Client: I have an antibody Fv against SR1 protein from Bacillota. What makes its site difficult?

Consultant: Mixed charge. Target Arg13, Lys54 and Lys78 are positive, while Asp11, Asp14, Glu38, Glu41 and Glu56 are negative and sit close by. Among them lie oily or neutral patches: Pro53, Val74, Ala75, Ile77 and Tyr79. A binder has to answer each charge with its opposite and still cover the oily surface.

Client: Here are the sequences, numbered sequentially along each chain.
Target, possibly one domain of the protein: MSCGCSSHIKDGRDIVDHVKSKGKENLAPAVAHEINCECGETFTLETVIMNCPKCEMTYAVTPCSSSDINNIKVAGIKYA
Starting Fv, heavy chain (HC) and light chain (LC): VH: EVQLQQSGPVLVKPGASVKISCKASGYTFTDDSIHWVRQSNGKSLEWIGRISPKYGLTSYKHNFKDKASLTVDKSSSTAYMELHSLTSEDSAVYYCARTLIDYWGQGTTLTVSS VL: QAVVTQESALTTSPGETVTLTCRSSTGAVSYEKPANWVQEKPDHLFTGLIAGTDIRVPGVPARFSGSLIGDKAALTITGAQTEDEAIYFCALESAKPMVFGGGTKLTVL

Computed backbone of the complex, before any changes:
């Protein structure tokens, strides 16, 4: 199943664990979304798992759902 | 093993500036940010700020943005906090800690006395 | 500005289970806005215990665990030991500035 829409994925930590278990953490998302981090830093999500360059909040999305910004979840500071 | 080794105690007069160092070892220095925290009167902890060694990006608590300046030297794996315009109210023990505050320096006692 | 509230003091006995809590004035603690737990022992010895609300720092004894209880973070010591007498700080870490609680002094008698 190429879409990572598993029913057990519930939050950003689950996304990180799932994507890393498949070795896909360095894939580019379908759309390179601009992230406005709560810390005030703006950056481009260049990989499906990426930490904010300023505060290190981990942002995560599954590759197959990565075209929609609303599927990007936070996993906590330096989860990844 | 991860270690954060801080510079020794400092005694200065009001109005001075000081620079406290935090030398990291046992991990790749650029993989984690360094937080700075102070403890006044042996009681409460107050977050001062954070610096990312990888990107050089800083964040400060509002009341410290003019008091503290955070820098790093990647070549020596050392983080620095410079404190400006010191008053007796700045007397405290100052600590560095990694991103998740999992490993802490031993603390640097700053005494500001006239 | 967030205020982080902890019990000021708790007393327990060796072998007992004790739970310390951590509450934010500005919202619920969550896995997205996690809590970190730190122990202070005499001579300013600070040791990280729990990161990300429930992840034990390597080397920390298994009797220490972190969790969410409702909208609060919790640190549970299962089978307290006399050396666990210390001050325990909770820190709420998010994309915003980190905020520490006032600390809980745990006495083990």
């Amino acid at each position: 199943m190429s879409c990572g829409c598993s029913s057990h994925i519930k939050d950003g930590r689950d996304i990180v664990d799932h994507v890393k278990s498949k070795g896909k953490e360095n894939l580019a998302p379908a759309v390179a979304h601009e992230i406005n981090c709560e810390c005030g830093e703006t950056f481009t999500l260049e990989t499906v798992i990426m930490n904010c360059p300023k505060c290190e909040m981990t942002y995560a999305v599954t590759p197959c759902s990565s075209s929609d910004i609303n599927n990007i979840k936070v996993a906590g500071i330096k989860y990844a | 093993e991860v270690q954060l080794q801080q510079s020794g105690p400092v005694l200065v007069k009001p109005g001075a500036s000081v620079k406290i160092s935090c030398k990291a070892s046992g991990y790749t220095f650029t993989d984690d940010s360094i937080h700075w925290v102070r403890q006044s009167n042996g009681k409460s902890l107050e977050w001062i700020g954070r610096i990312s060694p990888k990107y050089g990006l800083t964040s400060y608590k509002h009341n410290f943005k003019d008091k503290a300046s955070l820098t790093v030297d990647k070549s020596s794996s050392t983080a620095y906090m410079e404190l400006h315009s010191l008053t007796s109210e700045d007397s405290a023990v100052y600590y560095c800690a990694r991103t998740l505050i999992d490993y802490w320096g031993q603390g640097t006692t700053l005494t500001v006395s006239s | 500005q967030a205020v982080v509230t902890q019990e000021s003091a708790l007393t327990t006995s060796p072998g007992e289970t004790v739970t310390l809590t951590c509450r934010s004035s500005t919202g619920a603690v969550s896995y997205e806005k996690p809590a970190n737990w730190v122990q202070e022992k005499p001579d300013h010895l600070f040791t990280g215990l729990i990161a990300g609300t429930d992840i034990r720092v390597p080397g920390v004894p298994a009797r220490f665990s972190g969790s969410l209880i409702g909208d609060k973070a919790a640190l549970t010591i299962t089978g307290a030991q006399t050396e666990d007498e210390a001050i325990y700080f909770c820190a709420l870490e998010s994309a915003k500035p980190m905020v520490f609680g006032g600390g809980t002094k745990l006495t083990v008698l």

Consultant: One caution: the structures are modelled, and each mutation's effect is inferred by comparing how a structure prediction model rates the interfaces, so nothing here is measured.

Client: Step one pairs LC tyrosine 31 to valine with LC aspartate 54 to arginine. Tyr31, in CDR-L1, packs against target Arg13; Asp54, in CDR-L2, forms a salt bridge with it. Is the double variant a stronger or weaker binder than the best design so far?

Consultant: Weaker, by prediction, so the start remains the best design so far. Neither new side chain settles into a reliable position. Arg54 probably repels target Arg13, though the pairing leaves the blame unassigned.

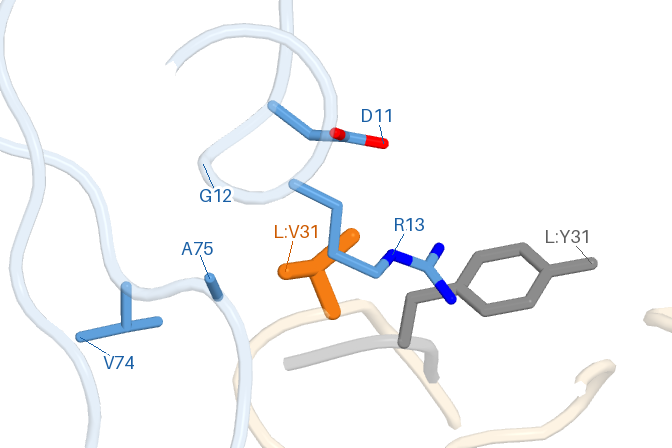
LC tyrosine 31 to valine, with the old side chain in gray, the new one in orange and target residues, including Arg13 and Val74, in blue. Throughout, dashed lines are the polar contacts of just the one model drawn; only those that persist from model to model count as bonds in the text.

Client: Next, HC serine 33 to threonine with HC serine 59 to histidine. Ser33, in CDR-H1, hydrogen-bonds target Glu56 through both backbone and side chain; Ser59, in CDR-H2, only grazes Lys54. What happens to binding?

Consultant: It likely goes down, and the pair is dropped. The model places neither new residue with confidence. Threonine keeps serine's hydroxyl, so added bulk at one or both positions is a plausible cause.

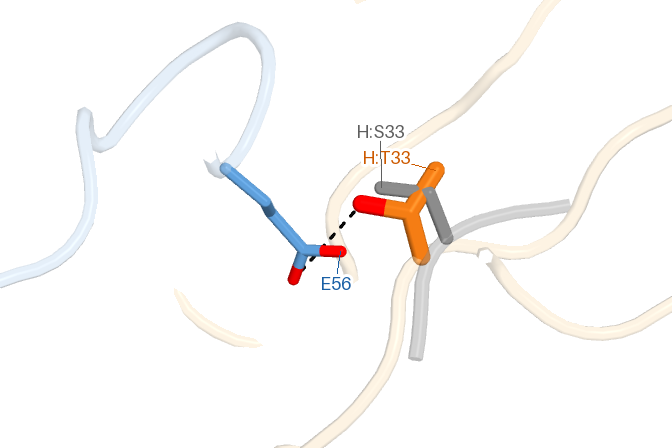
HC serine 33 to threonine, beside target Glu56.

Client: Now LC aspartate 54 to isoleucine alone, replacing the salt bridge to target Arg13. Is it better, worse or the same as the best design so far for binding the target?

Consultant: Worse, the model predicts, and the design is unchanged. Ile54 finds no dependable placement. An oily side chain cannot pair with arginine's charge, and with no second mutation involved, the loss belongs to this position.

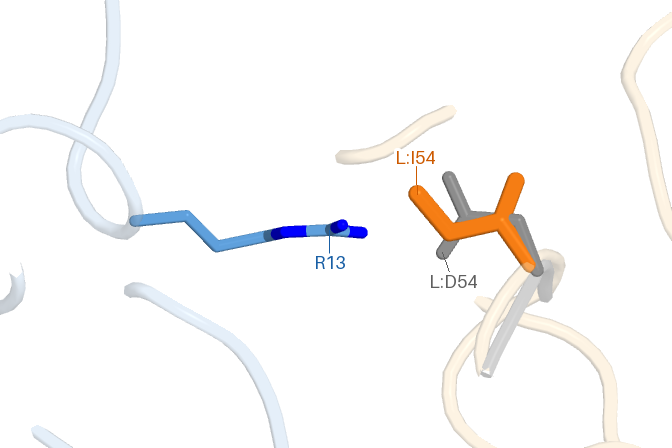
LC aspartate 54 to isoleucine near target Arg13, with the variant laid onto the earlier design's pose.

Client: Step four joins HC aspartate 32 to tryptophan and LC alanine 95 to arginine. Asp32, in CDR-H1, makes a salt bridge with target Lys78; Ala95, in CDR-L3, packs on Glu38 and Cys39. Is the variant likely to gain or lose affinity?

Consultant: Likely to lose affinity, so neither is kept. Both replacements are poorly defined in the model. Tryptophan has no negative charge to offer Lys78, which may contribute, but the two effects can't be separated.

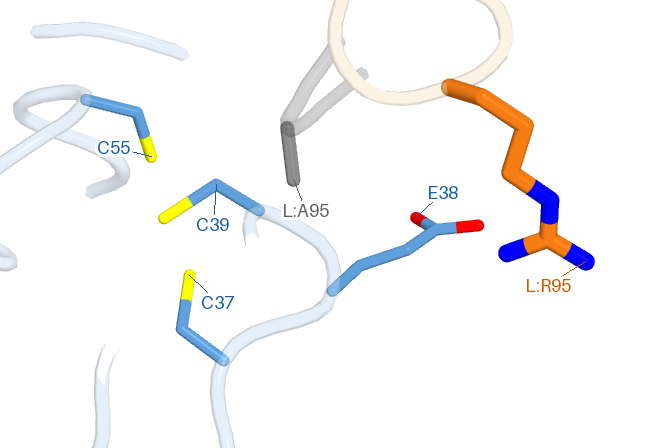
LC alanine 95 to arginine near target Glu38 and Cys39, with the variant laid onto the earlier design's pose.

Client: HC leucine 57 to tyrosine, plus HC leucine 100 to valine. Leu57, in CDR-H2, packs on target Pro53 and Lys54; Leu100, in CDR-H3, packs on Ile77. Would you expect the pair to loosen the binder's hold?

Consultant: No, the predicted hold is about unchanged, and the best design so far stands. Tyr57 keeps both contacts and adds packing and a hydrogen bond to target Glu41. The smaller Val100 only skims Ile77 and Lys78. Perhaps the gain and the loss cancel.

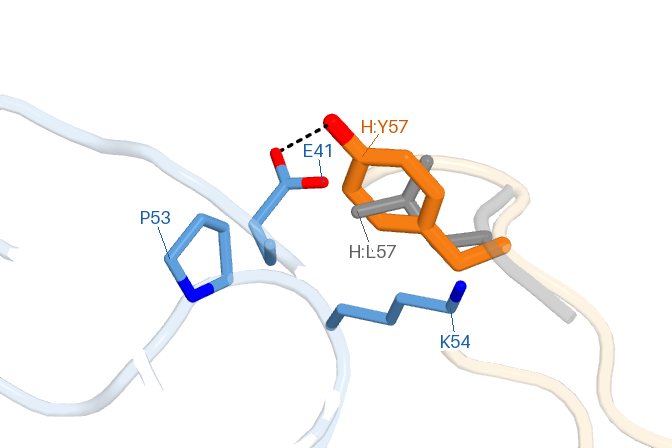
HC leucine 57 to tyrosine, with target Glu41, Pro53 and Lys54.

Client: Back to CDR-L1: LC tyrosine 31 to leucine and LC glutamate 32 to valine. Tyr31 packs on target Arg13, and Glu32 on Val74. Is this variant stronger or weaker?

Consultant: Neither; it is predicted to be roughly on par, and it isn't carried forward. Leu31 lies loosely near Arg13 and the stretch from Val74 to Gly76, while Val32 still packs on Val74. Keeping that oily contact may help explain the small effect.

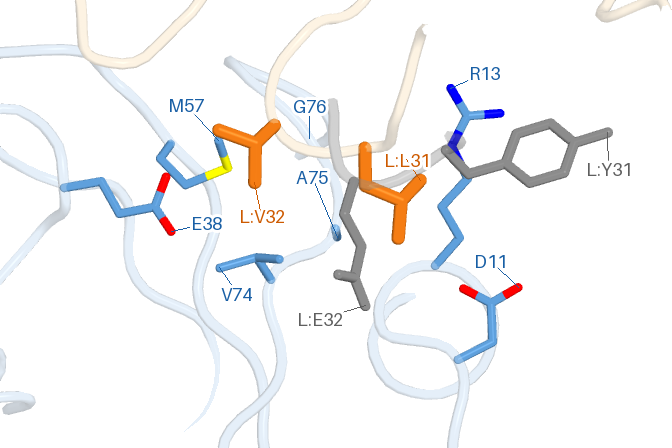
LC tyrosine 31 to leucine and glutamate 32 to valine, near target Arg13 and Val74.

Client: LC glutamate 93 to arginine, in CDR-L3. Glu93 packs on target Ile77. What happens to binding?

Consultant: It likely goes up, and this becomes the best design so far. Arg93 packs on Ile77 just as Glu93 did, so its own contacts don't explain the gain. Elsewhere, HC Arg50 now packs on target Lys54 and its side chain hydrogen-bonds that residue's backbone, which may contribute.

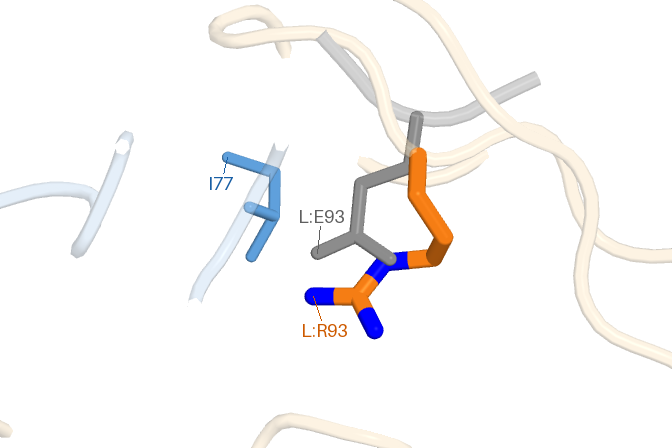
LC glutamate 93 to arginine, beside target Ile77.

Client: With Arg93 in place, HC serine 52 to tryptophan. Ser52, in CDR-H2, lightly touches target Pro53. Better, worse or the same?

Consultant: Much worse, by prediction, so serine stays. Trp52 has no trustworthy placement. The likely problem is size: a large ring system replaces one of the smallest side chains.

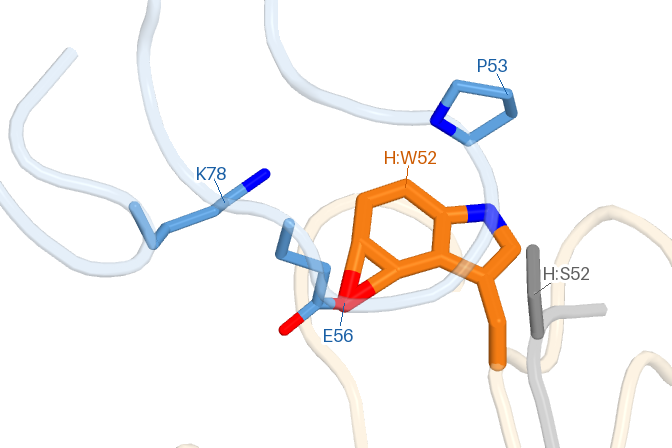
HC serine 52 to tryptophan, near target Pro53, Glu56 and Lys78.

Client: HC leucine 57 to valine with LC tyrosine 31 to phenylalanine. Leu57 covers target Pro53 and Lys54; Tyr31 packs on Arg13. Is affinity likely to be gained or lost?

Consultant: Likely lost, and both residues revert. Neither replacement is confidently positioned. Valine is shorter than leucine and may cover less, while phenylalanine lacks only tyrosine's hydroxyl. The pair doesn't show which matters more.

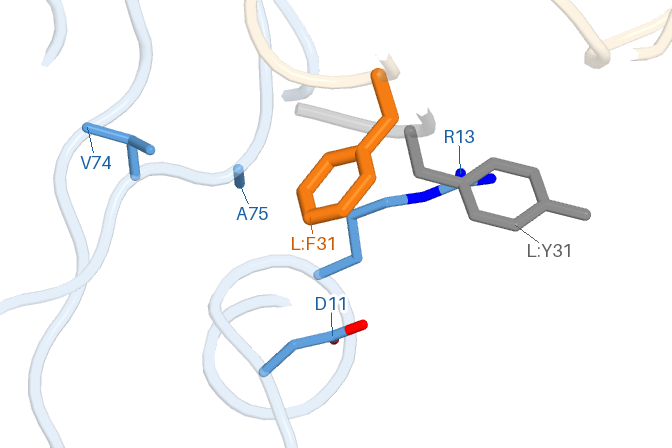
LC tyrosine 31 to phenylalanine, near target Asp11, Arg13, Val74 and Ala75.

Client: LC isoleucine 55 to tryptophan, in CDR-L2, where isoleucine packs on target Tyr79. Would that loosen the binder's hold?

Consultant: Yes, the model expects it to loosen, so Ile55 remains. Trp55's position is uncertain. Tryptophan is oily too, so its extra bulk is the likelier fault.

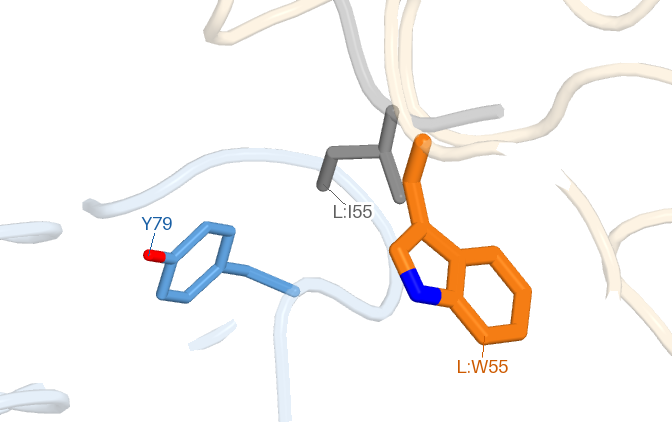
LC isoleucine 55 to tryptophan, beside target Tyr79.

Client: Two CDR-H2 mutations: HC arginine 50 to isoleucine and HC tyrosine 55 to isoleucine. Arg50 packs on target Lys54 and hydrogen-bonds its backbone; Tyr55 packs on Pro53. Stronger or weaker?

Consultant: Far weaker, by prediction, and the design stays as it was. Neither isoleucine is reliably placed. Isoleucine can't supply arginine's hydrogen bond or tyrosine's flat ring, but the shares of the loss are unknown.

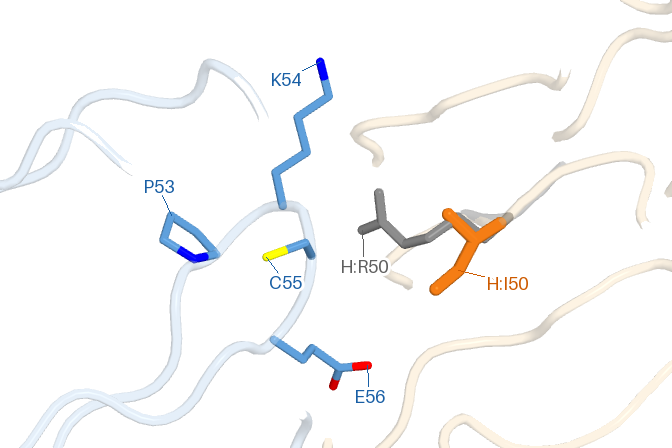
HC arginine 50 to isoleucine near target Lys54, with the variant laid onto the earlier design's pose.

Client: HC isoleucine 101 to phenylalanine, in CDR-H3. Ile101 has no steady contact with the target. What happens to binding?

Consultant: It likely goes down, so isoleucine is retained. Phe101 doesn't reach the target either, but HC Thr99 stops packing on target Lys78, and LC Ala95 on Glu38. The larger ring may disturb its neighbors.

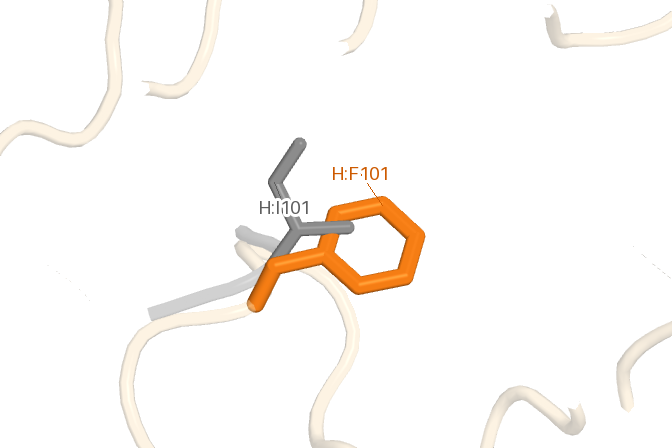
HC isoleucine 101 to phenylalanine, with no target residue close enough to be drawn.

Client: LC valine 29 to aspartate, in CDR-L1, is another residue without steady target contact. Better, worse or the same?

Consultant: Much worse, the model predicts, and valine stays. Asp29 is not placed with confidence. Contacts don't explain the loss; a charge replacing an oily side chain may upset the loop itself.

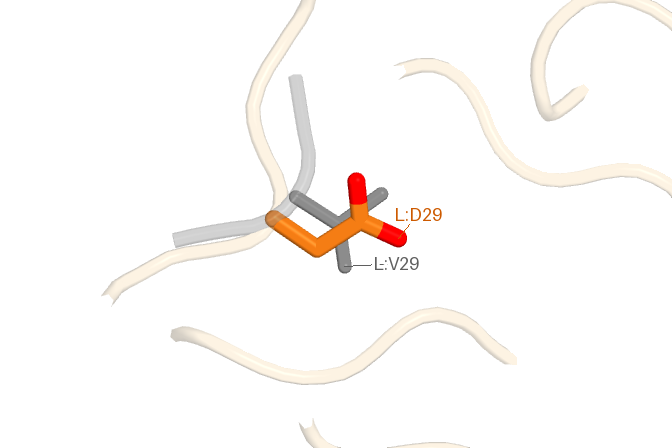
LC valine 29 to aspartate, laid onto the earlier design's pose, with no target residue close enough to be drawn.

Client: LC tyrosine 31 to arginine with LC glutamate 32 to threonine. Tyr31 packs on target Arg13; Glu32 packs on Val74 but sits near Asp11, a like charge. Is affinity likely to be gained or lost?

Consultant: Likely gained, and by a large margin, so this is the new best design so far. Arg31 forms salt bridges with target Asp11 and Asp14 and packs on Arg13 despite the like charge. Thr32 packs on Asp11, Val74 and Ala75, and the backbone of LC Gly52 gains a hydrogen bond to Arg13. Swapping negative for positive or neutral groups beside two aspartates probably helps, though the credit is shared.

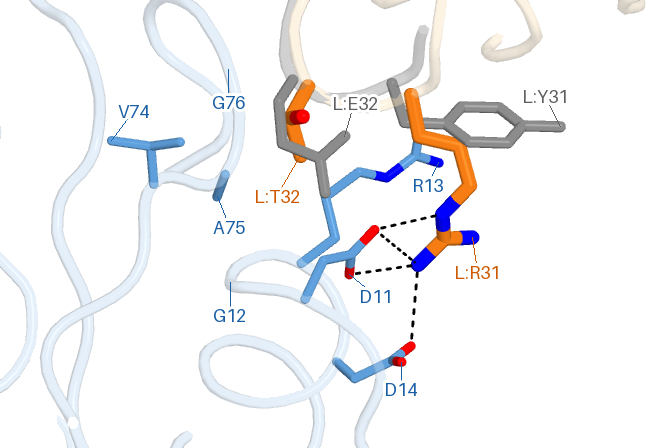
LC tyrosine 31 to arginine and glutamate 32 to threonine, near target Asp11, Arg13 and Asp14.

Client: On that design, HC leucine 57 to methionine and LC alanine 95 to leucine. Leu57 packs on target Pro53 and Lys54, Ala95 on Glu38 and Cys39. Does this loosen the hold?

Consultant: Yes, it is predicted to loosen, and the pair is set aside. Met57 keeps the old contacts, whereas Leu95 has no steady ones. That casts suspicion on the bulkier residue at 95, without proving it.

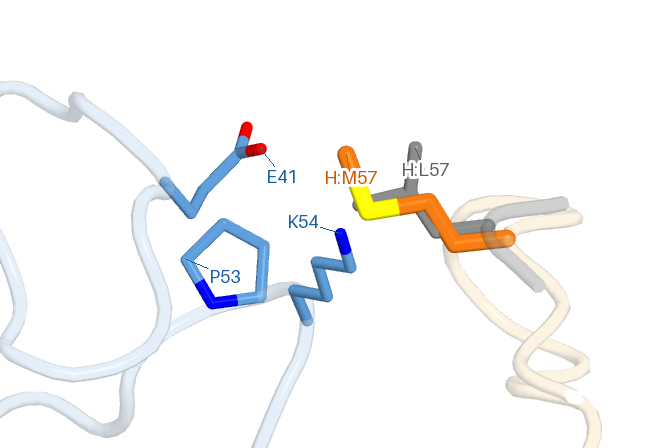
HC leucine 57 to methionine, near target Glu41, Pro53 and Lys54.

Client: HC arginine 50 to leucine with LC proline 34 to glutamate. Arg50 packs on target Lys54 and hydrogen-bonds its backbone; Pro34, in CDR-L1, touches nothing steadily. Stronger or weaker?

Consultant: Stronger, by prediction, and it takes over as the best design so far. Leu50 still packs on Lys54. Glu34 packs on target Gly76 and Ile77, and its side chain hydrogen-bonds Ile77's backbone. The side chains of HC Ser33 and Ser52 now hydrogen-bond the backbones of Lys54 and Pro53, and HC Ser59 packs on Lys54; LC Ala95 loses Cys39. Glutamate's polar group, which proline lacks, may help, but the two mutations aren't separated.

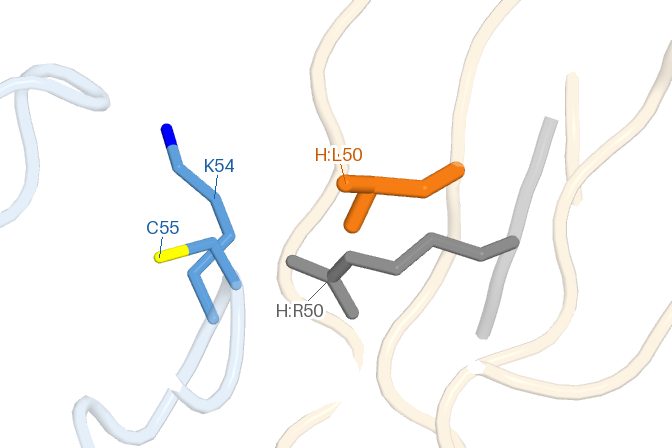
HC arginine 50 to leucine, beside target Lys54 and Cys55.

Client: LC arginine 31 to histidine. Arg31 holds salt bridges with target Asp11 and Asp14, packs on Arg13 and hydrogen-bonds it through the backbone. What happens to binding?

Consultant: It likely drops sharply, so arginine stays. His31 only packs on Arg13, and LC Thr32 loses Asp11 and Ala75. Histidine is shorter and usually mostly uncharged at neutral pH, which probably costs the salt bridges.

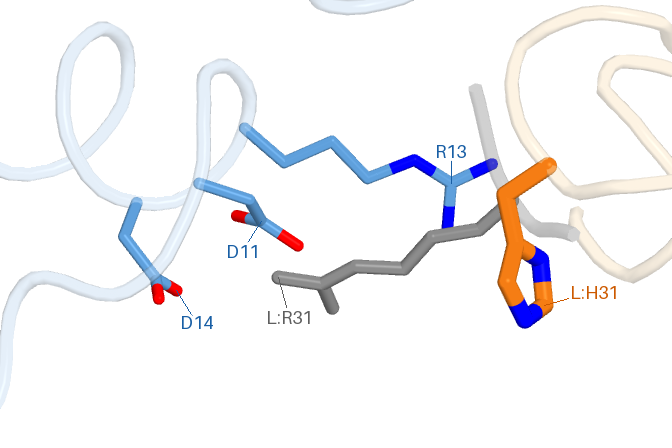
LC arginine 31 to histidine, near target Asp11, Arg13 and Asp14.

Client: So which design finishes on top?

Consultant: The one with HC Leu50 and LC Arg31, Thr32, Glu34 and Arg93, predicted to bind far better than the start.
Final Fv, HC and LC: VH: EVQLQQSGPVLVKPGASVKISCKASGYTFTDDSIHWVRQSNGKSLEWIGLISPKYGLTSYKHNFKDKASLTVDKSSSTAYMELHSLTSEDSAVYYCARTLIDYWGQGTTLTVSS VL: QAVVTQESALTTSPGETVTLTCRSSTGAVSRTKEANWVQEKPDHLFTGLIAGTDIRVPGVPARFSGSLIGDKAALTITGAQTEDEAIYFCALRSAKPMVFGGGTKLTVL

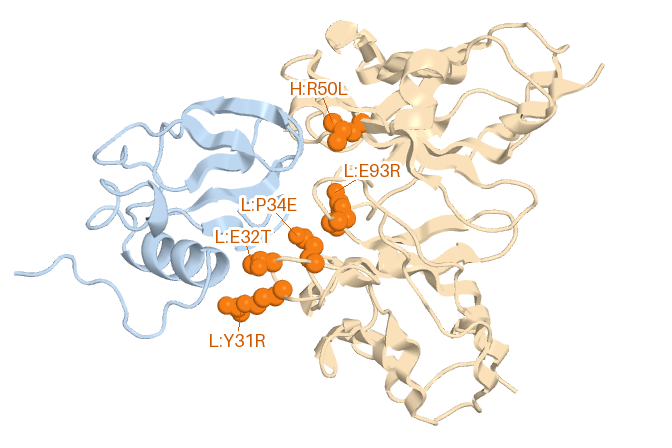
The whole final complex, with the target in pale blue, the binder in pale orange and the side chains that differ from the start as orange spheres.

Client: What does this target want from a binder?

Consultant: The predictions favor matched charges first. LC 31 wants arginine, facing target Asp11 and Asp14; histidine there fails on its own. LC 54 wants aspartate for Arg13, since isoleucine alone costs binding. HC 32 probably wants its aspartate for Lys78, though tryptophan was tried only in a pair. LC 93 favors arginine over glutamate, for reasons the contacts leave open.

Next, fitted oily contacts. LC 55 wants isoleucine against Tyr79, not tryptophan. HC Leu57 covers Pro53 and Lys54; tyrosine is tolerated in a pair, while valine and methionine appear only in losing pairs. HC Tyr55 on Pro53 looks worth keeping, with similar doubt.

Small residues suit the tight places. HC 52 wants serine, and tryptophan there is very costly. HC Ser33 and LC Ala95 also look best left small, though their replacements were never tested alone. LC Thr32 and Glu34 and HC Leu50 each arrived in a winning pair, so their separate worth is unknown.

Finally, avoid disturbing the supports: HC Ile101 and LC Val29 barely meet the target, yet changing either is predicted to hurt.